Q: A phenylalanine on one of the target's strands lies against the binder's CDR3 loop. The target is an SsgA family sporulation and cell division protein from Pseudonocardiaceae, and the binder is a nanobody, numbered sequentially rather than by an antibody scheme.

The target sequence is: MAANTVRQERFIDLLSERAPVLSRWSYSPDEPYSITVEFQTSPDDWITWVFARDLLLAGLQAPAGVGDVRFVPFEDEGDRLLLFQVESDQGRASWFLNRDDAEEFATMTLDAVPVGAESEHFDMDALIAGLTDV

The starting nanobody is: DVQLVESGGGLVQAGGSLGLSCAASGTTRIIFLMGWYRQAPGKQREMVATSIDGGEIIYADSAKGRFTISRDNAKNTVYLQMNSLKPEDTAVYYCNYLIEPNESYAKMYWGQGTQVTVSS

Predicted structure:
């Protein structure tokens, strides 16, 4: 697979029994182990969560959680869904999202940096940076 | 094998109260969510109240201040206390649970529904 240093992004609706919230999911090959999710809970309040890509990959297969983030894949009347739960000092918040959308994002990150190739992208980036600083 | 059994529905006058219950039987390893939905004739199913693992409770705007969700974890039972009932609360009420029964995958389970009728 060709190296890809461009940030990858996808917008995914976070669904709840409250109003849906649009979130931005992003992945950079320069930080190949992590995923960033950003969303706005009010006009003036943005939330950013950073978590391991491996957590999302595991969570798409079976319930998984590390630290403040948990994923639970499930089906509801044939719909493939993913429970996304975060914990802060204010308590826990939870959303559902379409599991196909999360799988498509995960695939996009794997197309950019396959599992097991993360350190090679770091080494390649470091080599490139060293050449440009000479 | 998980089964949900609802009870407590019936006919009540406007302004009255009803308590619904829903018990889960069968193998339940982890319960992530317990909730209540309703469906009135000719309308889409809508959430009434949801209790999510970790203590978050969510109410529909139509239920806030009148309905209370609660649970008894020892009996794997969720309750909905409905006060100040209005004719527009007339619907079939369904419980749902998100359960990981054994080491199998989590699944949303739905009850069969119980009719609530509020007469003016």
């Amino acid at each position: 697979m060709a190296a890809n240093t461009v940030r990858q992004e996808r917008f995914i609706d976070l669904l709840s029994e409250r109003a849906p919230v649009l979130s931005r999911w992003s992945y950079s090959p320069d930080e190949p182990y992590s995923i960033t999710v950003e969303f706005q809970t009010s006009p003036d309040d943005w939330i950013t969560w950073v978590f391991a890509r491996d957590l999302l990959l595991a969570g798409l297969q079976a319930p998984a959680g590390v630290g403040d983030v948990r994923f639970v894949p499930f089906e509801d009347e044939g719909d493939r869904l993913l429970l996304f739960q975060v914990e802060s000092d204010q308590g826990r918040a939870s959303w559902f999202l379409n599991r196909d959308d999360a799988e498509e994002f995960a695939t996009m990150t794997l197309d950019a940096v396959p599992v097991g190739a993360e350190s090679e992208h770091f080494d390649m980036d470091a080599l490139i940076a060293g050449l440009t600083d000479v | 094998d998980v089964q949900l059994v609802e009870s407590g529905g019936g006919l009540v006058q406007a302004g009255g109260s009803l308590g619904l219950s829903c018990a889960a039987s069968g193998t339940t390893r982890i319960i992530f969510l317990m909730g209540w939905y309703r469906q009135a004739p000719g309308k889409q199913r809508e959430m009434v109240a949801t209790s999510i693992d970790g203590g978050e409770i969510i109410y529909a705007d139509s239920a806030k201040g009148r309905f209370t969700i609660s649970r008894d974890n020892a009996k794997n039972t969720v309750y909905l206390q409905m006060n100040s009932l209005k004719p527009e609360d007339t619907a079939v009420y369904y419980c749902n649970y998100l359960i990981e029964p054994n080491e199998s995958y989590a699944k949303m389970y739905w009850g069969q529904g119980t009719q609530v009728t509020v007469s003016s």

How do they meet?

A: Every structure and binding effect here is predicted, not measured. That phenylalanine is target Phe74, touched by binder Leu98 and Met108. CDR1 rests on target Val72 and Phe96, CDR2 reaches Arg18, Gln85 and Ser94, and the framework meets Asp76 and Glu77. Each candidate is made from the incumbent, the best design so far, and compared with it.

Q: L98F puts a ring in place of the CDR3 leucine lying against target Phe74. Is it worth synthesizing for tighter predicted binding?

A: No, it is predicted to bind worse, and no reliable pose emerges. Two aromatic rings can pack well together, but this space may suit the smaller, more flexible leucine.

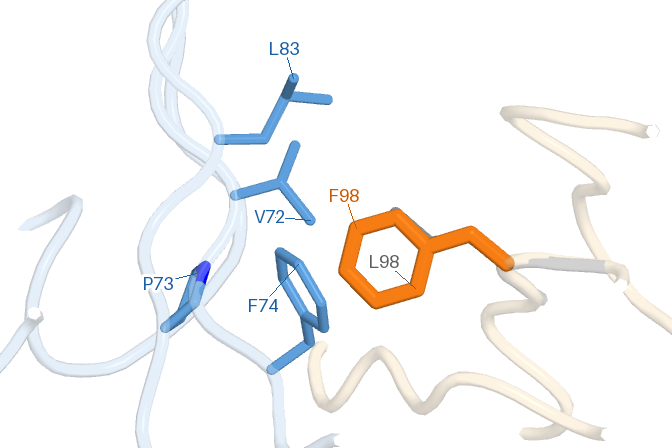
L98F is overlaid on the earlier pose near target Phe74 and Leu83, with the old side chain gray, the new one orange and target residues blue. Dashes in these pictures mark polar contacts in a single prediction; some don't hold up in repeat predictions, and the text doesn't count them.

Q: Binder Ala106, also in CDR3, only grazes target Val72 through Glu75. What would you expect from A106V?

A: Expect weaker binding, with an uncertain placement on the target. The loop may run too close to that strand to accommodate anything much larger than a methyl group.

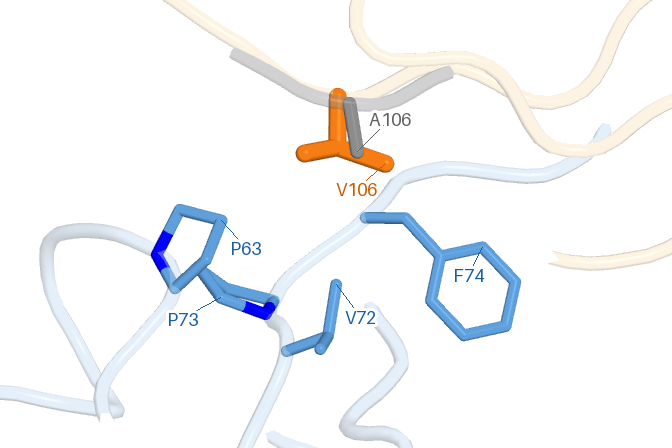
A106V is shown with target Pro63, Val72, Pro73 and Phe74.

Q: Binder Gly55 in CDR2 has no lasting contact with the target. How would you classify the effect of G55R?

A: Predicted binding is greatly increased, and this candidate becomes the incumbent. Arg55 forms a salt bridge with target Glu87 and lies against target Arg92. Binder Glu56 now meets Arg92 too, and Ile58 picks up target Leu15 and Ser16. The new charge pair and added packing apparently outweigh having two arginines close together.

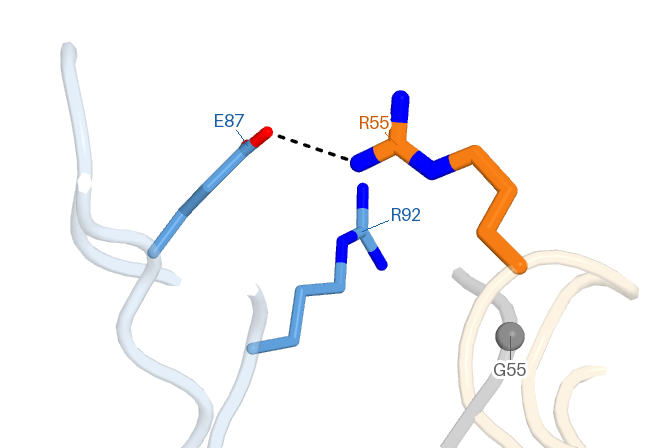
G55R is shown with target Glu87 and Arg92.

Q: Binder Glu56 rests on target Arg92 and hydrogen-bonds to Ser94, while Lys107 in CDR3 just brushes target Phe74 and Glu75. How does E56Q/K107Y change predicted affinity?

A: It probably lowers it sharply, and the complex cannot be modelled with confidence. Each mutation removes a charge near an opposite charge on the target, so either could be responsible.

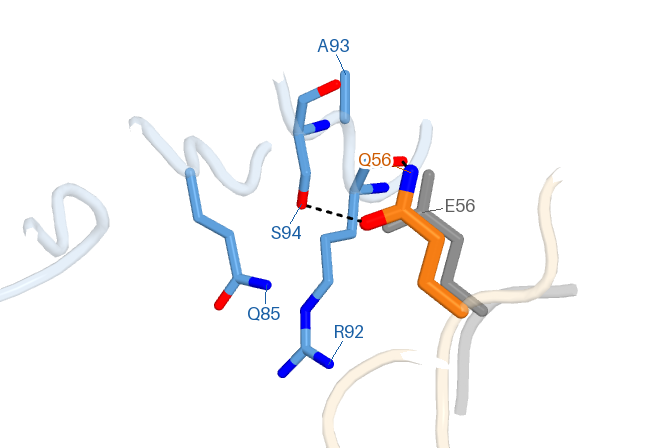
E56Q is shown with target Gln85, Arg92, Ala93 and Ser94.

Q: Binder Met108 touches target Phe74, Asp76 and Phe96, and its backbone hydrogen-bonds to that of Glu75. Does M108V leave predicted affinity intact?

A: No, predicted affinity drops steeply, with no dependable pose. Valine keeps the backbone groups, but its short, branched side chain probably cannot span the two phenylalanines as methionine does.

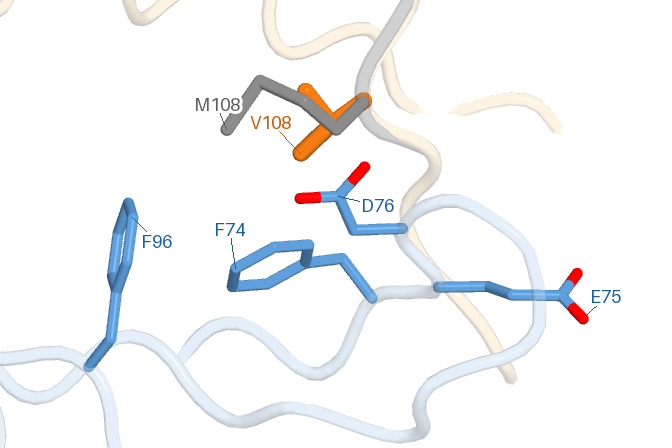
M108V is overlaid on the earlier pose with target Phe74, Glu75, Asp76 and Phe96.

Q: Binder Phe32 in CDR1 covers target Pro63 and Val72, and Glu56 still meets Arg92 and Ser94. Does F32L/E56Q merit synthesis?

A: No, it is predicted to bind far worse. Leu32 keeps Val72 but loses Pro63. Gln56 retains both partners and adds a hydrogen bond to the Arg92 backbone, while binder Ala106 gains a backbone bond to target Pro73. The lost ring or the lost charge may cost more than these bonds return, but the two effects cannot be separated.

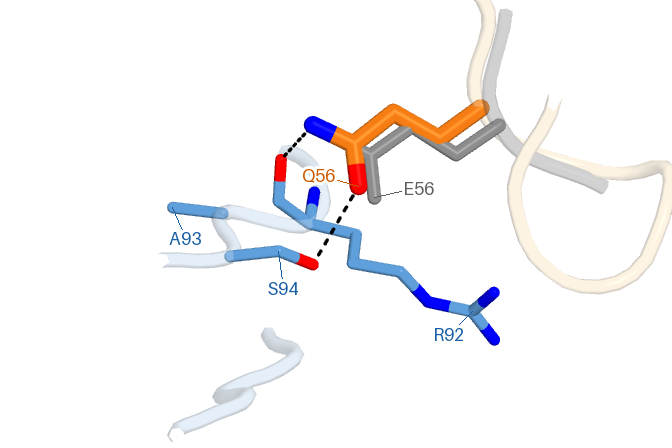
E56Q is shown with target Arg92, Ala93 and Ser94.

Q: Binder Ser104 in CDR3 makes no persistent target contact. What should I expect from S104Y?

A: Expect much weaker binding, and no well-defined complex. There is no contact to lose, so the contacts do not explain this. A bulky ring might disturb the loop's shape.

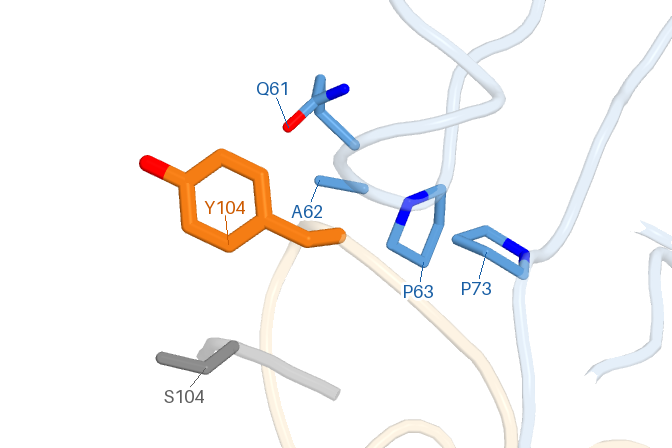
S104Y is overlaid on the earlier pose with target Gln61, Ala62, Pro63 and Pro73.

Q: M108Y replaces the methionine spanning target Phe74, Asp76 and Phe96. Is predicted binding increased, decreased or unchanged?

A: Greatly decreased in the prediction, which leaves the pose unsettled. With both valine and tyrosine faring poorly, the site seems to need a slender, flexible chain, and hydrophobic surface alone may not suffice.

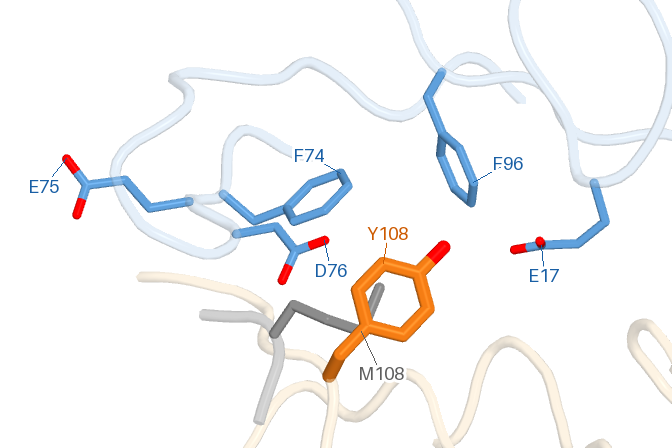
M108Y is shown with target Glu17, Phe74, Glu75, Asp76 and Phe96.

Q: F32Y/S104G adds a hydroxyl to the binder ring on target Pro63 and Val72, and strips the side chain from the noncontacting serine. What does it do to predicted affinity?

A: It probably raises it, and both mutations join Arg55 in the new incumbent. Tyr32 touches Val72 but no longer Pro63, and Gly104 stays clear of the target. Binder Ile52 gains target Leu15 and Asp53 gains a hydrogen bond to Gln85, although Met108 slips off Phe74. Tyrosine preserves the ring and glycine may ease the loop's turn, but neither can be credited alone.

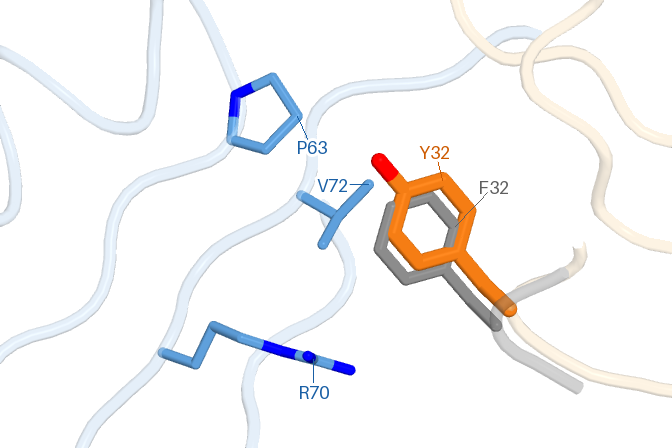
F32Y is shown with target Pro63, Arg70 and Val72.

Q: Binder Glu56 now lies along target Arg92 and Ala93, bonding to both the backbone and side chain of Ser94. Leu98 remains on target Phe74. Does predicted affinity survive E56R/L98V?

A: No, it is predicted to fall a long way, and the binder has no convincing placement. Arg56 would put another positive charge beside target Arg92, while Val98 may fall short of Phe74. Either or both could account for the loss.

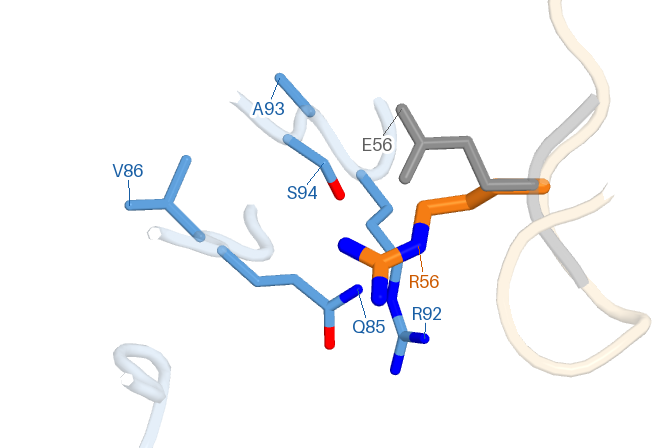
E56R is overlaid on the earlier pose with target Gln85, Val86, Arg92, Ala93 and Ser94.

Q: Binder Leu33 in CDR1 contacts target Phe96. Asp53 in CDR2 forms salt bridges with target Arg70 and Arg92, besides its bond to Gln85. Would L33F/D53Q be worth making?

A: No, its predicted binding is far worse. Phe33 keeps Phe96 and adds target Leu15, and Tyr32 regains Pro63, but Gln53 holds no lasting contact. Binder Arg55 now sits near the like charge of Arg70 instead of Arg92, and Trp110 loses target Glu77. Losing two salt bridges is a plausible cause, though the larger residue at 33 may contribute.

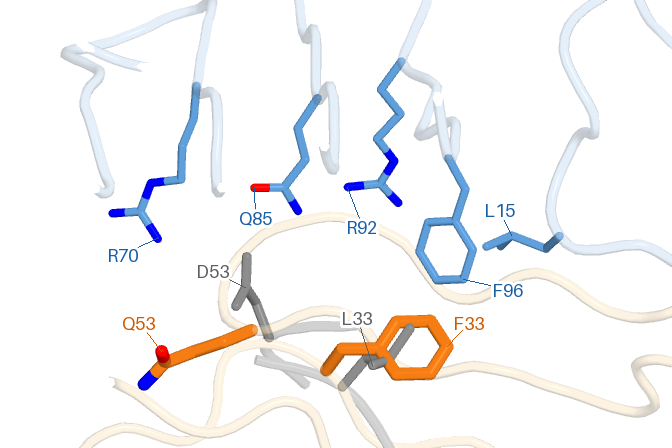
D53Q and L33F are shown with target Leu15, Arg70, Gln85, Arg92 and Phe96.

Q: What would you expect if L33R were applied to that same leucine on target Phe96?

A: Expect a large loss of binding, with no trustworthy pose. Arginine can sit against an aromatic ring, but burying its charge at this nonpolar spot is probably too costly.

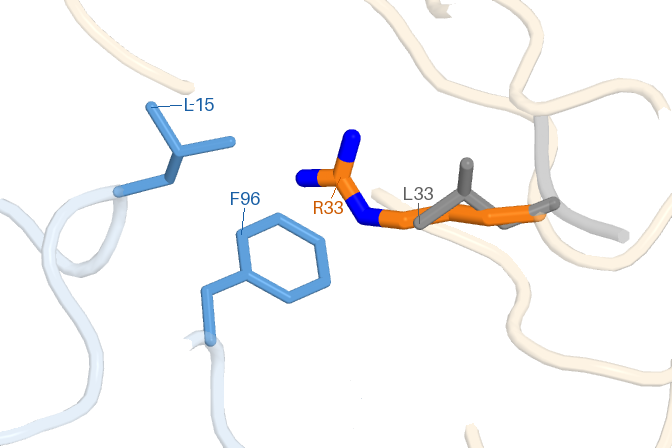
L33R is shown with target Leu15 and Phe96.

Q: In CDR3, Tyr105 only skims target Gln61. Ala106 now touches target Phe74 and makes a backbone hydrogen bond with Glu75. How would you classify Y105T/A106R?

A: Predicted binding is strongly decreased, and the binding mode is unresolved. Threonine removes a large ring, while arginine adds bulk where the two backbones meet. This pair alone cannot show which matters.

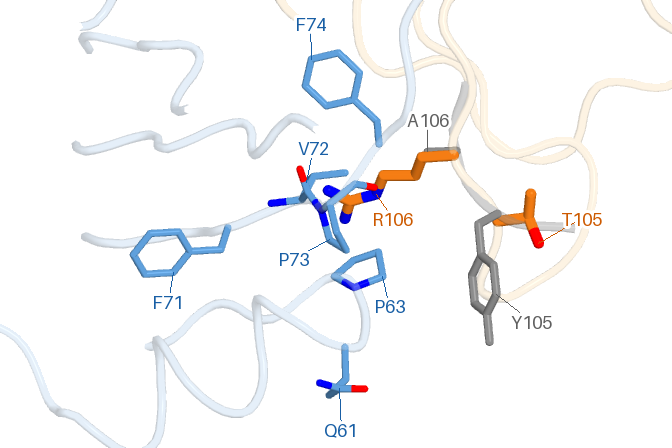
A106R and Y105T are overlaid on the earlier pose with target Gln61, Pro63 and Phe71 through Phe74.

Q: How does A106R by itself, at that contact with target Phe74 and Glu75, change predicted affinity?

A: It probably lowers it greatly, again without a credible pose. Arginine is therefore enough to cause a large predicted loss, perhaps through crowding, and the effect of Thr105 remains unknown.

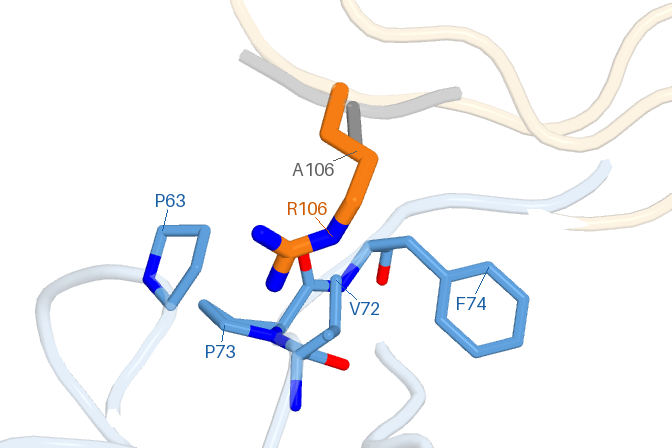
A106R is overlaid on the earlier pose with target Pro63, Val72, Pro73 and Phe74.

Q: A106L puts an uncharged side chain at the same spot beside target Phe74 and Glu75. Is predicted affinity preserved?

A: No, predicted affinity drops heavily. Leu106 keeps Phe74 and the backbone bond and adds target Val72, while binder Tyr105 gains a hydrogen bond to Glu75. Those contacts do not explain the loss. Since valine, arginine and leucine all trail alanine, the likeliest inference is that extra bulk strains the loop's fit.

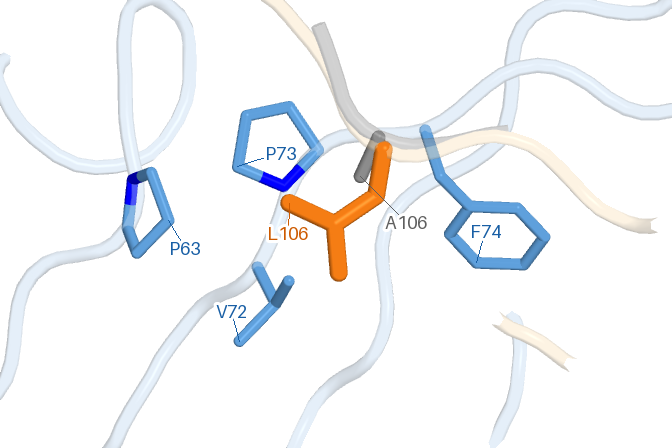
A106L is shown with target Pro63, Val72, Pro73 and Phe74.

Q: L98Y exchanges the binder leucine on target Phe74 for a ring bearing a hydroxyl. Is that one worth synthesizing?

A: No, it is expected to bind much worse, and its position on the target is doubtful. Both aromatic replacements lose ground, as does the pair containing valine, which suggests a space matched to leucine's size and shape.

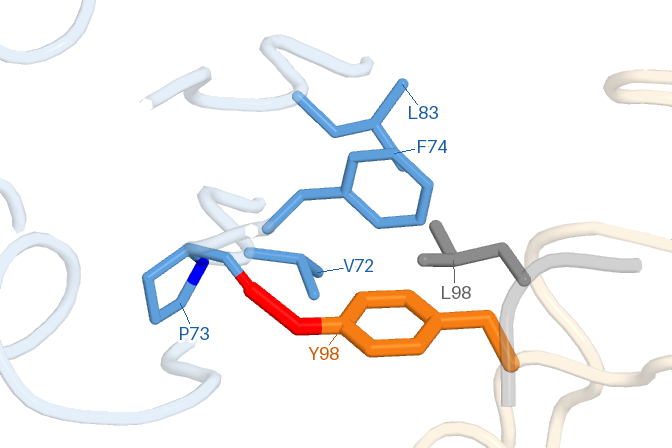
L98Y is shown with target Val72, Pro73, Phe74 and Leu83.

Q: What do you expect from E56I, at the binder glutamate that meets target Arg92, Ala93 and Ser94?

A: Expect far weaker binding, with no reliable complex. Isoleucine offers neither a side-chain hydrogen bond to Ser94 nor a negative charge near Arg92. Every candidate lacking this glutamate fares poorly, consistent with a need for the carboxylate, though only this one changes it alone.

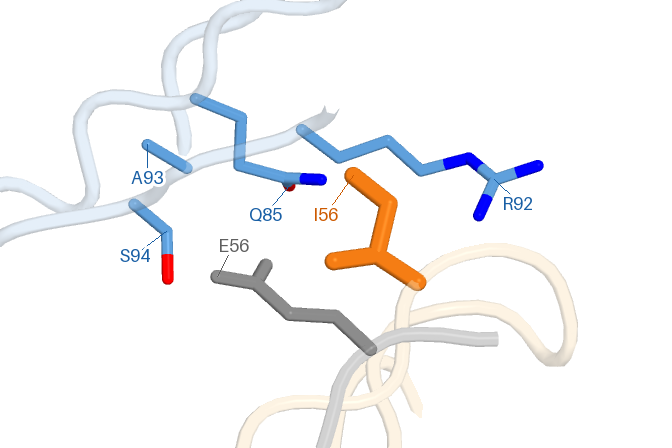
E56I is shown with target Gln85, Arg92, Ala93 and Ser94.

Q: Y105I replaces the binder tyrosine that lightly touches target Gln61. Is predicted binding increased, decreased or unchanged?

A: Increased, according to the prediction, so this candidate becomes the incumbent. Ile105 nestles against target Pro73, Phe74 and Arg99. Binder Tyr32 and Pro101 both meet target Pro63, and Met108 returns to Phe74, while Met47 loses target Ser16. A compact hydrophobic side chain seems to fit where the tyrosine contributed little, letting the loop settle. The threonine candidate is no counterexample, since it also carries Arg106.

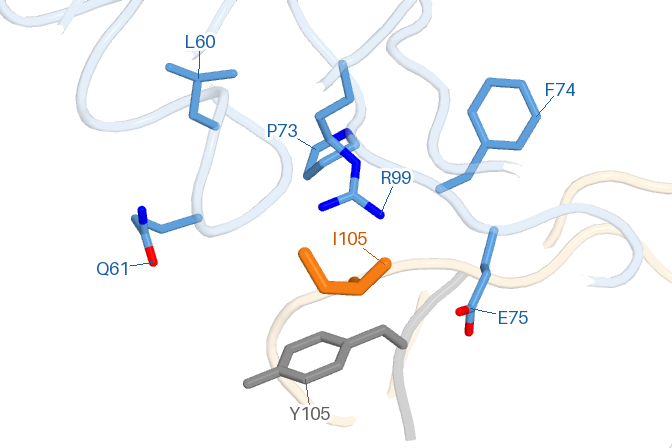
Y105I is shown with target Leu60, Gln61, Pro73, Phe74, Glu75 and Arg99.

Q: Which design comes out best overall?

A: The one carrying F32Y/G55R/S104G/Y105I. It is predicted to bind far better than the start, with a confidently modelled interface.

Its sequence is: DVQLVESGGGLVQAGGSLGLSCAASGTTRIIYLMGWYRQAPGKQREMVATSIDGREIIYADSAKGRFTISRDNAKNTVYLQMNSLKPEDTAVYYCNYLIEPNEGIAKMYWGQGTQVTVSS

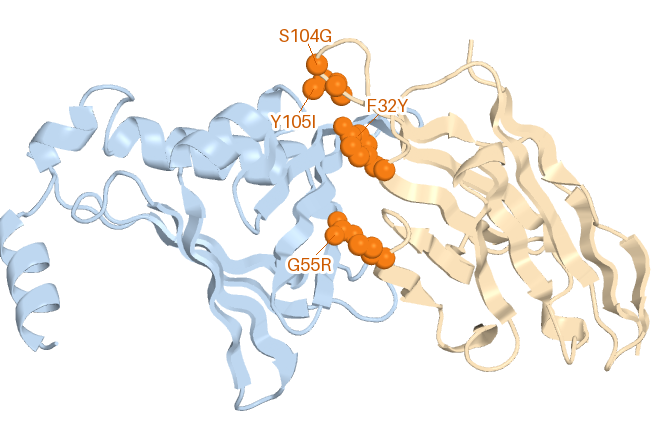
The final complex is shown with the target pale blue, the binder pale orange and the side chains that differ from the start as orange spheres.

Q: What does this target want from a binder?

A: The predictions favor closely fitted aliphatic side chains around target Phe74: leucine at binder position 98, isoleucine at 105, alanine at 106 and methionine at 108. The backbones of 106 and 108 also hydrogen-bond to that target strand. Beside them, leucine at 33 covers target Phe96, and an aromatic ring at 32 covers Pro63 and Val72, with the support for Tyr32 and Gly104 coming only as a pair.

In CDR2 they favor matched charges and hydrogen bonds: Asp53 facing target Arg70 and Arg92, Arg55 reaching Glu87, and Glu56 beside Arg92 and Ser94. Framework Arg45 and Trp110 meet target Glu77 and Asp76, though neither is varied here.

They argue against enlarging binder position 106, placing rings at 98, 104 or 108, shortening 108 to valine, putting a positive charge at 33, or giving up the carboxylate at 56 and probably the one at 53.